The target, a HAD family hydrolase: MSKVKCVIFDCDGTLVDSEPLTNKVIAEMAGELGIEMTWEEATKLWGGKTIDAVVYGMRELSGSDLPDDWVPRLVQKVSEAYKYDLVPMDGISEVLESMKLAKCVASNGRPGHVENSLKLTGLYKYFEGRVYTASEVANPKPDPALFLYAADKMGFSKDECVVIEDSITGVTASVRAGIRVLGLVKMSSKEELIEAGAEPFTNMRELPKLLGL

The starting design, a 94-residue minibinder: MDEELYEQFRKIGLSPKSAKKFVEILKEEFEDTIEEFKEIDKNNPDPEDFSDEEKKRFKERLRNIADVIEYWLEYDPDEDLEQLLKELKAYLSQ

The site is a mostly helical surface of the target. Ile51, Val71, Pro72 and Val75 form a nonpolar patch, bordered by Asp52, Tyr56 and Arg59, by an acidic loop carrying Asp65 and Asp68, and by the stretch from Arg110 to Asn116. The binder meets this surface chiefly with its third and fourth helices. All structures and binding outcomes here are computed rather than measured. Each variant is built on and compared with the best design so far, called the template.

Y71E is predicted to be unfavorable for binding. In the template, Tyr71 of the fourth helix rests against target Val75, whereas the variant has no reliable bound arrangement. A charged carboxylate is probably a poor substitute for an aromatic ring beside valine.

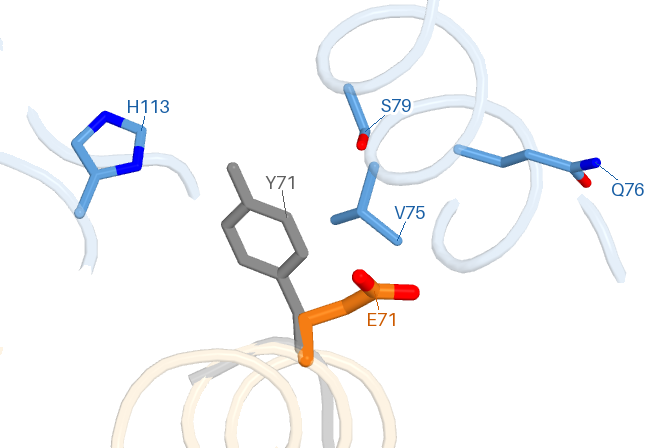
Y71E, overlaid on the template's pose near target Val75, Gln76, Ser79 and His113, with the old side chain gray, the new one orange and target residues blue. Dashes in these pictures mark polar contacts in a single prediction; the discussion ignores those that don't recur across predictions.

With F30Y in place, the target is expected to be engaged less well than by the template. Phe30, in the loop before the binder's third helix, lies against target Asp52. Tyrosine adds only a hydroxyl, yet the binder's placement becomes uncertain, suggesting a closely fitted position.

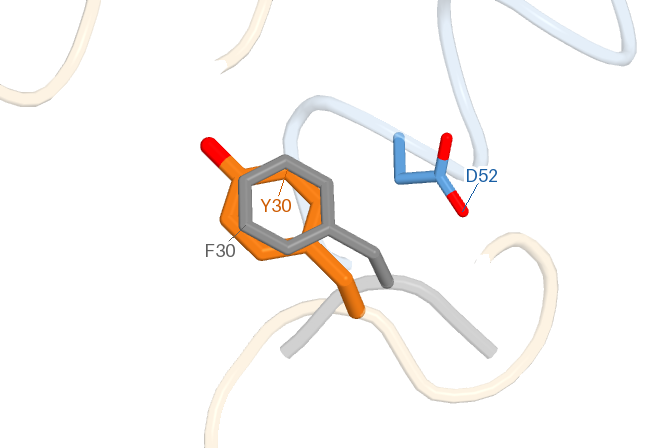
F30Y beside target Asp52.

In the Y71R variant, the modelled bond with the target is weaker than in the template, and no dependable complex emerges. Both charges now fare worse than tyrosine here, which implies that target Val75 prefers an uncharged partner with a broad face.

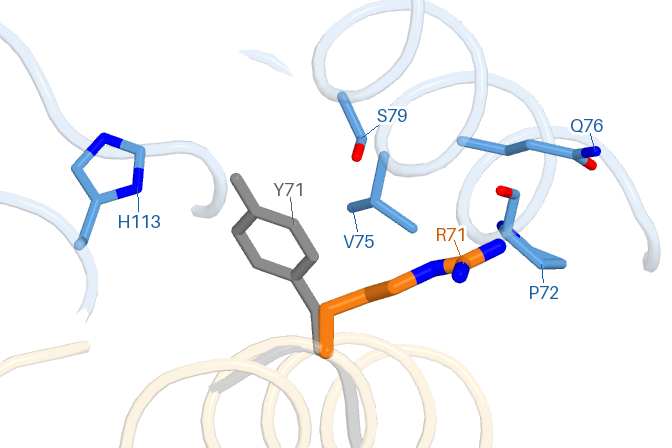
Y71R, overlaid on the template's pose near target Pro72, Val75, Gln76, Ser79 and His113.

Against the target, the P45R variant is predicted to perform worse than the template. Pro45 sits in a binder loop with no persistent target contact, and the variant cannot be placed with confidence. The contacts do not explain the loss, though proline's rigidity may support the fold.

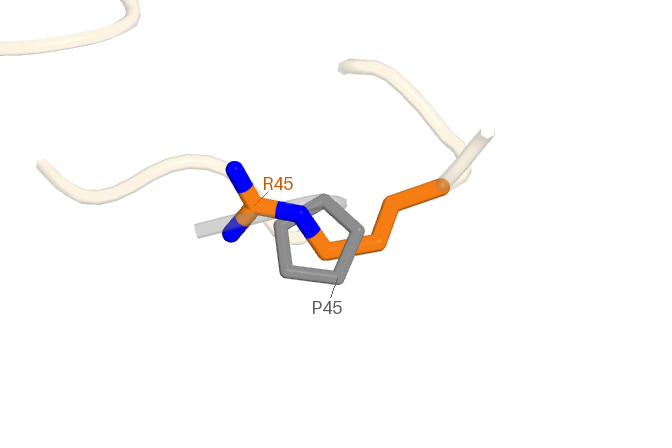
P45R, with no target residue close enough to be drawn.

The prediction for N64M is little or no change in binding, so the template stands. Methionine on the fourth helix touches target Val71 as asparagine did. Elsewhere, the backbone of binder Glu31 gains a hydrogen bond to target Asp52, while binder Glu60 and Arg63 part from target Asp65 and Asp68, respectively. These shifts may offset one another.

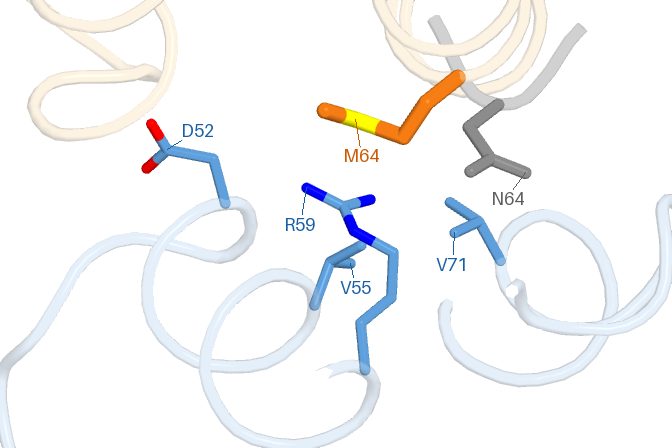
N64M among target Asp52, Val55, Arg59 and Val71.

F30M/E36K/N64K is computed to be unfavorable for binding, and its bound geometry is unresolved. In the template, Phe30 meets target Asp52, Asn64 meets target Val71, and Glu36 of the third helix lies against target Tyr56 while forming a salt bridge with Arg59. A lysine could repel that arginine, but its effect cannot be separated from the other edits.

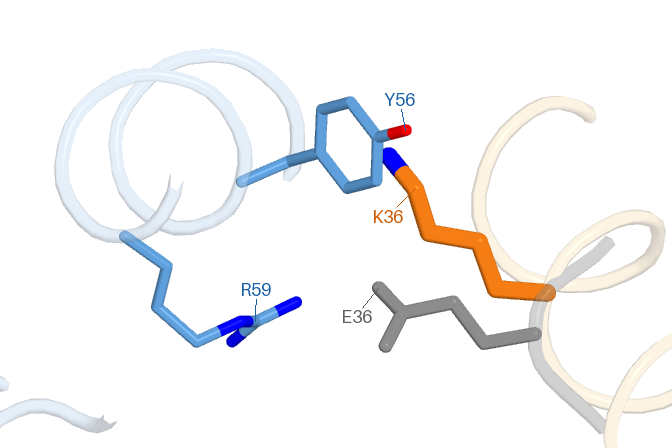
E36K, overlaid on the template's pose beside target Tyr56 and Arg59.

With E60K in place, predicted engagement of the target is far better, and this variant becomes the template. Glu60, on the binder's fourth helix, held a negative charge against target Asp65. Lys60 keeps contact with that residue, donates a hydrogen bond to the backbone of target Leu66, and forms a salt bridge with target Asp68, which binder Arg63 gives up. The gain plausibly comes from turning repulsion into attraction at the acidic loop.

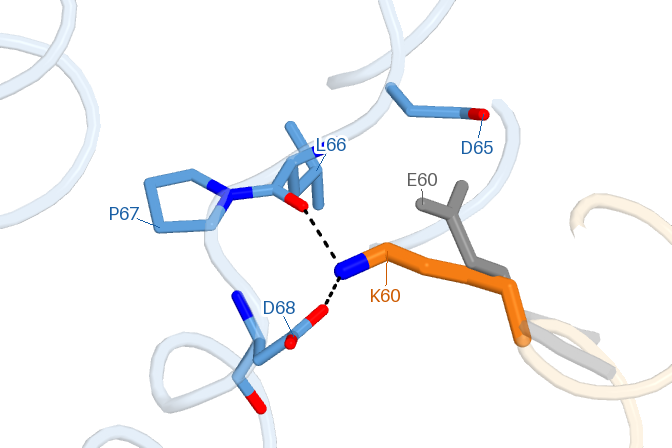
E60K beside target Asp65, Leu66, Pro67 and Asp68.

In the F30I/E36Q variant, the association is expected to be far weaker than in the template, with no clear binding mode. Isoleucine removes the ring beside target Asp52, and glutamine removes the charge that pairs with target Arg59. Either loss could be responsible.

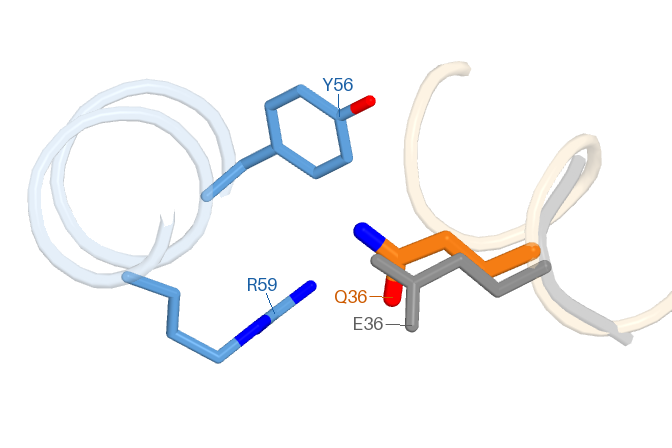
E36Q, overlaid on the template's pose beside target Tyr56 and Arg59.

The K60R/W72K/D76N variant performs far worse than the template in the prediction, and its position on the target is uncertain. Arginine retains the charge of binder Lys60 but alters its shape. Lysine replaces the binder's Trp72 ring with a like charge beside target Arg110, and asparagine neutralizes binder Asp76, which touches target Pro111 and accepts a hydrogen bond from the Gly112 backbone. No one edit can be singled out.

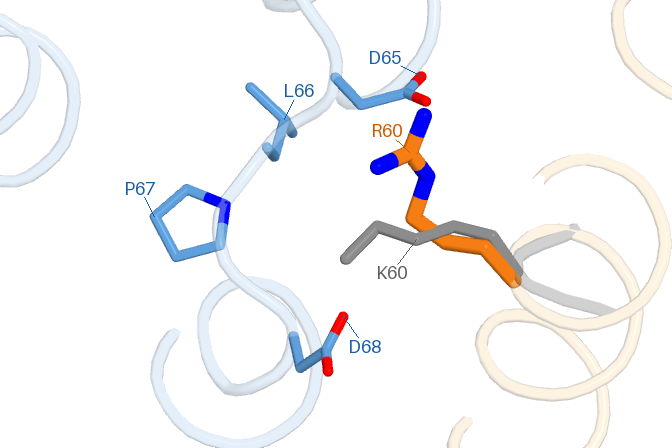
K60R, overlaid on the template's pose beside target Asp65, Leu66, Pro67 and Asp68.

For E31P/D32E/Y75L, the forecast is much better binding, and all three edits enter the template. At the start of the third helix, Pro31 sits against target Asp52, which glutamate only grazed. Binder Glu32 keeps the backbone hydrogen bond to Asp52 and the contact with target Tyr56, but its longer side chain no longer holds a like charge close to Asp52. On the fourth helix, Leu75 retains tyrosine's contacts with target Gly112 and Asn116 and adds His113. Neighboring binder Asp76 settles against target Arg110 and Gly112 and gains a hydrogen bond to the His113 backbone. Reduced repulsion and a closer fit may both contribute.

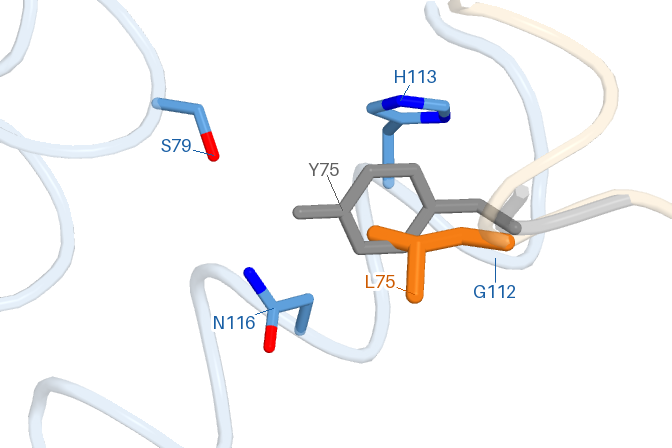
Y75L among target Ser79, Gly112, His113 and Asn116.

F30L is predicted to be strongly unfavorable for binding. Leucine is still nonpolar, but the ring against target Asp52 is gone and no convincing complex forms. Together with F30Y, this suggests that the position depends on phenylalanine's particular shape, perhaps to organize the binder's loop.

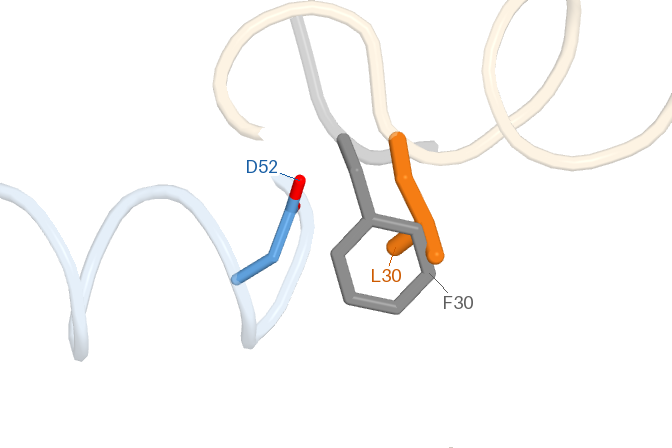
F30L beside target Asp52.

With E29G/E32F/D76L in place, modelled engagement is far worse than with the template, and the binder finds no settled position. Glycine removes the salt bridge from Glu29, on the second helix, to target Arg110, while phenylalanine adds bulk near target Asp52 and Tyr56. Leucine cannot reproduce the hydrogen bonds of binder Asp76 with target Gly112 and His113. Each is a plausible cost.

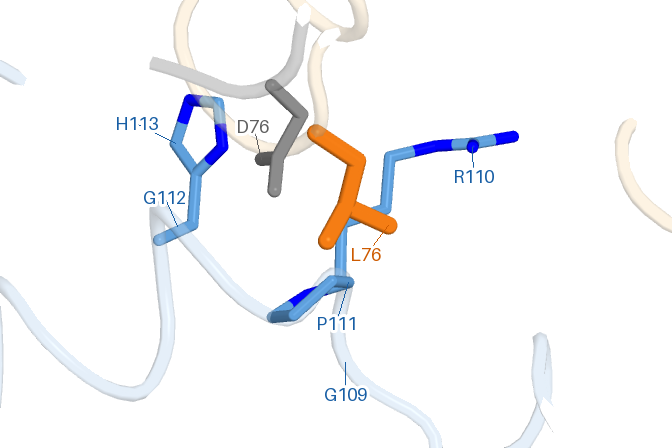
D76L, overlaid on the template's pose beside target Gly109 through His113.

In the R61D/D76H variant, the computed bond with the target is far weaker than in the template. Arg61, on the fourth helix, paired with target Asp65 while lying against the like-charged Arg59; aspartate only brushes target Tyr56 and Arg59. Binder His76 touches target Gly112 but loses the hydrogen bonds of Asp76, and binder Lys60 loses its close fit against Asp65. New contacts from the third helix to target Thr50 and Tyr56 evidently do not compensate.

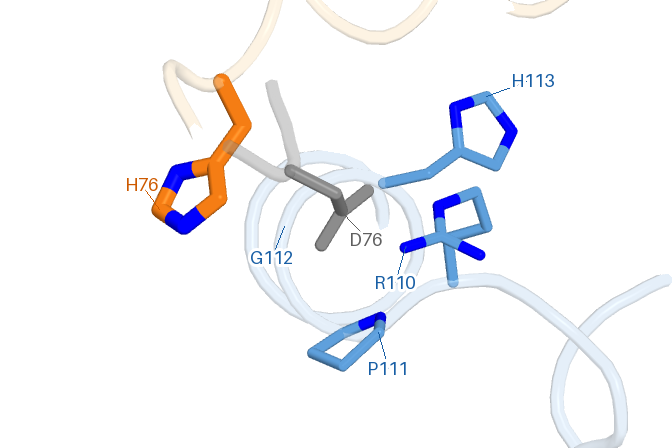
D76H beside target Arg110, Pro111, Gly112 and His113.

Against the target, R61L/Y71V/L75M is expected to perform far worse than the template. Binder Leu61 cannot form the salt bridge with target Asp65. Val71 of the binder keeps target Val75 but trades His113 for Gln76, and binder Met75 leaves target Gly112, His113 and Asn116 for Ser79. The whole binder shifts, and its Lys60 and Asn64 lose contacts, so the cost may be spread along the fourth helix despite some new contacts elsewhere.

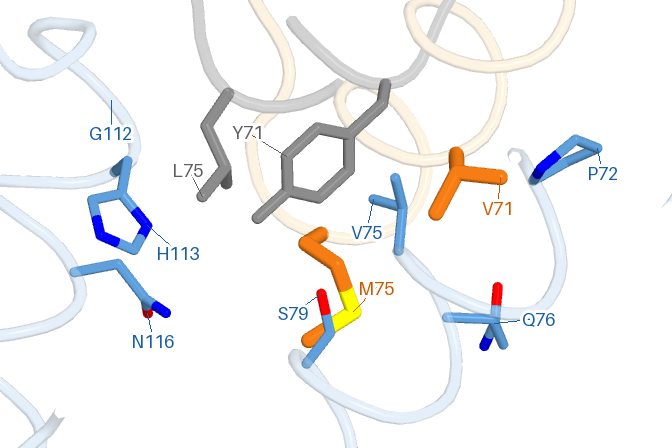
Y71V/L75M near target Val75, Gln76, Ser79, Gly112, His113 and Asn116.

The prediction for T33K/E36Q is much worse binding, without a trustworthy bound structure. In the template, Thr33 hydrogen bonds to target Asp52 through both backbone and side chain, and Glu36 pairs with target Arg59. Lysine offers a complementary charge, but apparently cannot make up for losing the short hydroxyl side chain and the salt bridge together.

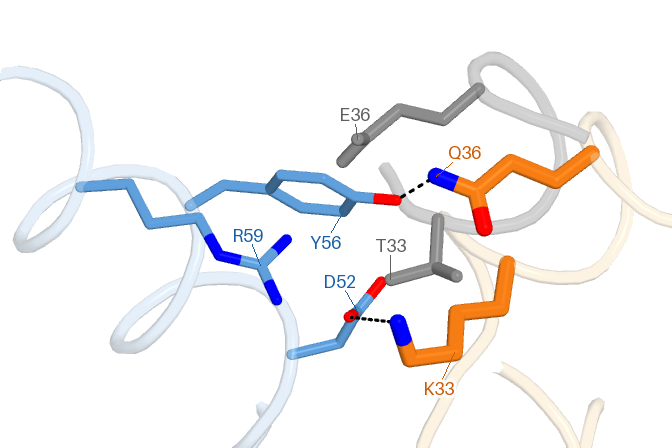
T33K/E36Q beside target Asp52, Tyr56 and Arg59.

D76Y is modelled as strongly unfavorable for binding. Asp76, just past the binder's fourth helix, accepts hydrogen bonds from the backbone of target Gly112 and His113. These lie at the start of a helix, where exposed amide groups suit a small anion. Tyrosine merely skims target Asn116, the binder shifts, and its Leu75 loses Gly112. This single edit supports the inference that Asp76 anchors the binder by capping the target helix.

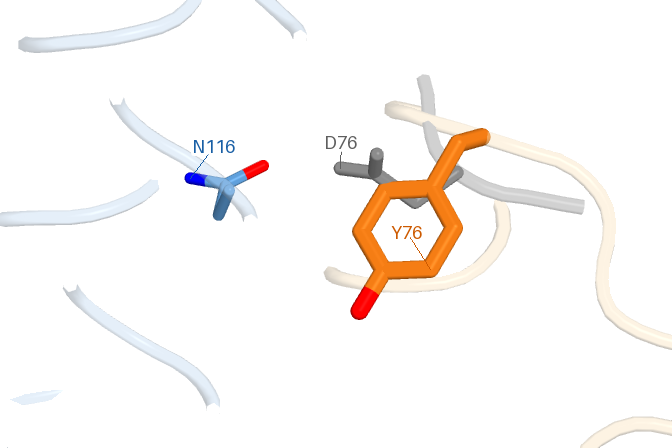
D76Y near target Asn116, with the template overlaid on the variant's pose.

With R61D/D67A in place, the target is predicted to be engaged better than by the template, and both edits are kept. Ala67, on the fourth helix, preserves the contact with target Pro72 and removes a charge beside the nonpolar patch. Binder Asp61 has little target contact, giving up both the like-charge approach to Arg59 and the salt bridge with Asp65. Binder Arg57 and Lys60 now pair with Asp65, although Arg57 itself comes close to target Arg59. Neither edit is tested alone, but the result suggests that histidine was the main liability in R61D/D76H.

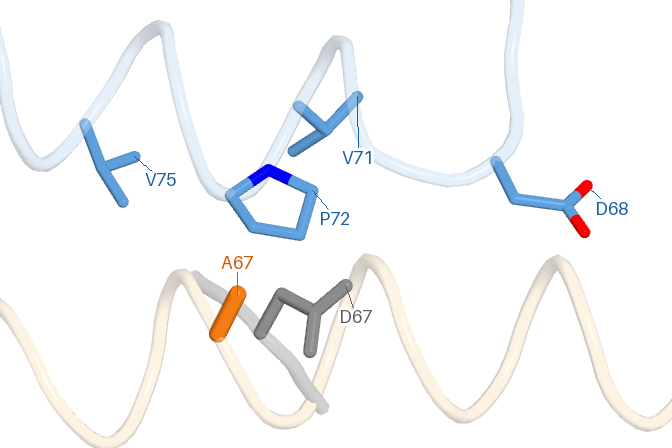
D67A near target Asp68, Val71, Pro72 and Val75.

This variant is the best of the series. It carries E31P/D32E/E60K/R61D/D67A/Y75L, has a confidently modelled interface, and is predicted to bind far better than the starting design.

Its sequence: MDEELYEQFRKIGLSPKSAKKFVEILKEEFPETIEEFKEIDKNNPDPEDFSDEEKKRFKKDLRNIAAVIEYWLELDPDEDLEQLLKELKAYLSQ

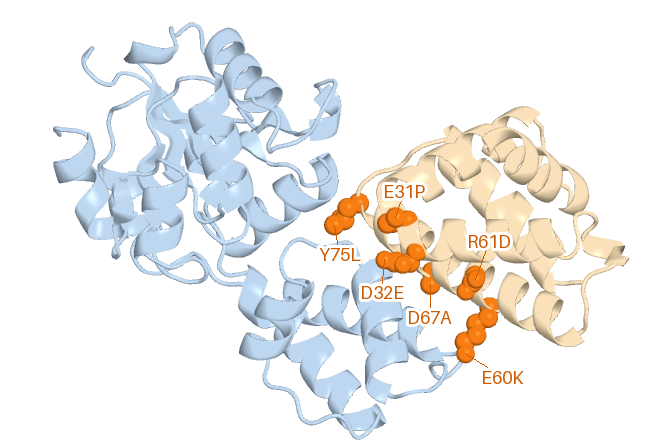
The final complex, with the target pale blue, the binder pale orange and the side chains that differ from the start as orange spheres.

The predictions favor a binder that covers the target's nonpolar patch and matches the polar groups around it. On the patch, binder Asn64, Ala67, Val68 and Tyr71 meet target Val71, Pro72, Ile51 and Val75, respectively, with methionine tolerated at binder position 64. The acidic loop favors lysine at 60, accompanied in the best design by Arg57. Target Asp52 is best served by phenylalanine at 30 followed by proline, glutamate and threonine, while binder Glu36 pairs with target Arg59. Around target Arg110 to Asn116, the favored arrangement is a capping aspartate at 76, with Leu75, Trp72 and Glu29 of the binder alongside.

The predictions disfavor an acid at binder position 60, either charge at 71, a bulky replacement at 76, even close relatives of phenylalanine at 30, and arginine in place of Pro45. Preferences at positions 29, 31, 32, 33, 36, 61, 67, 72 and 75 are less certain, because they rest on edits made in combination.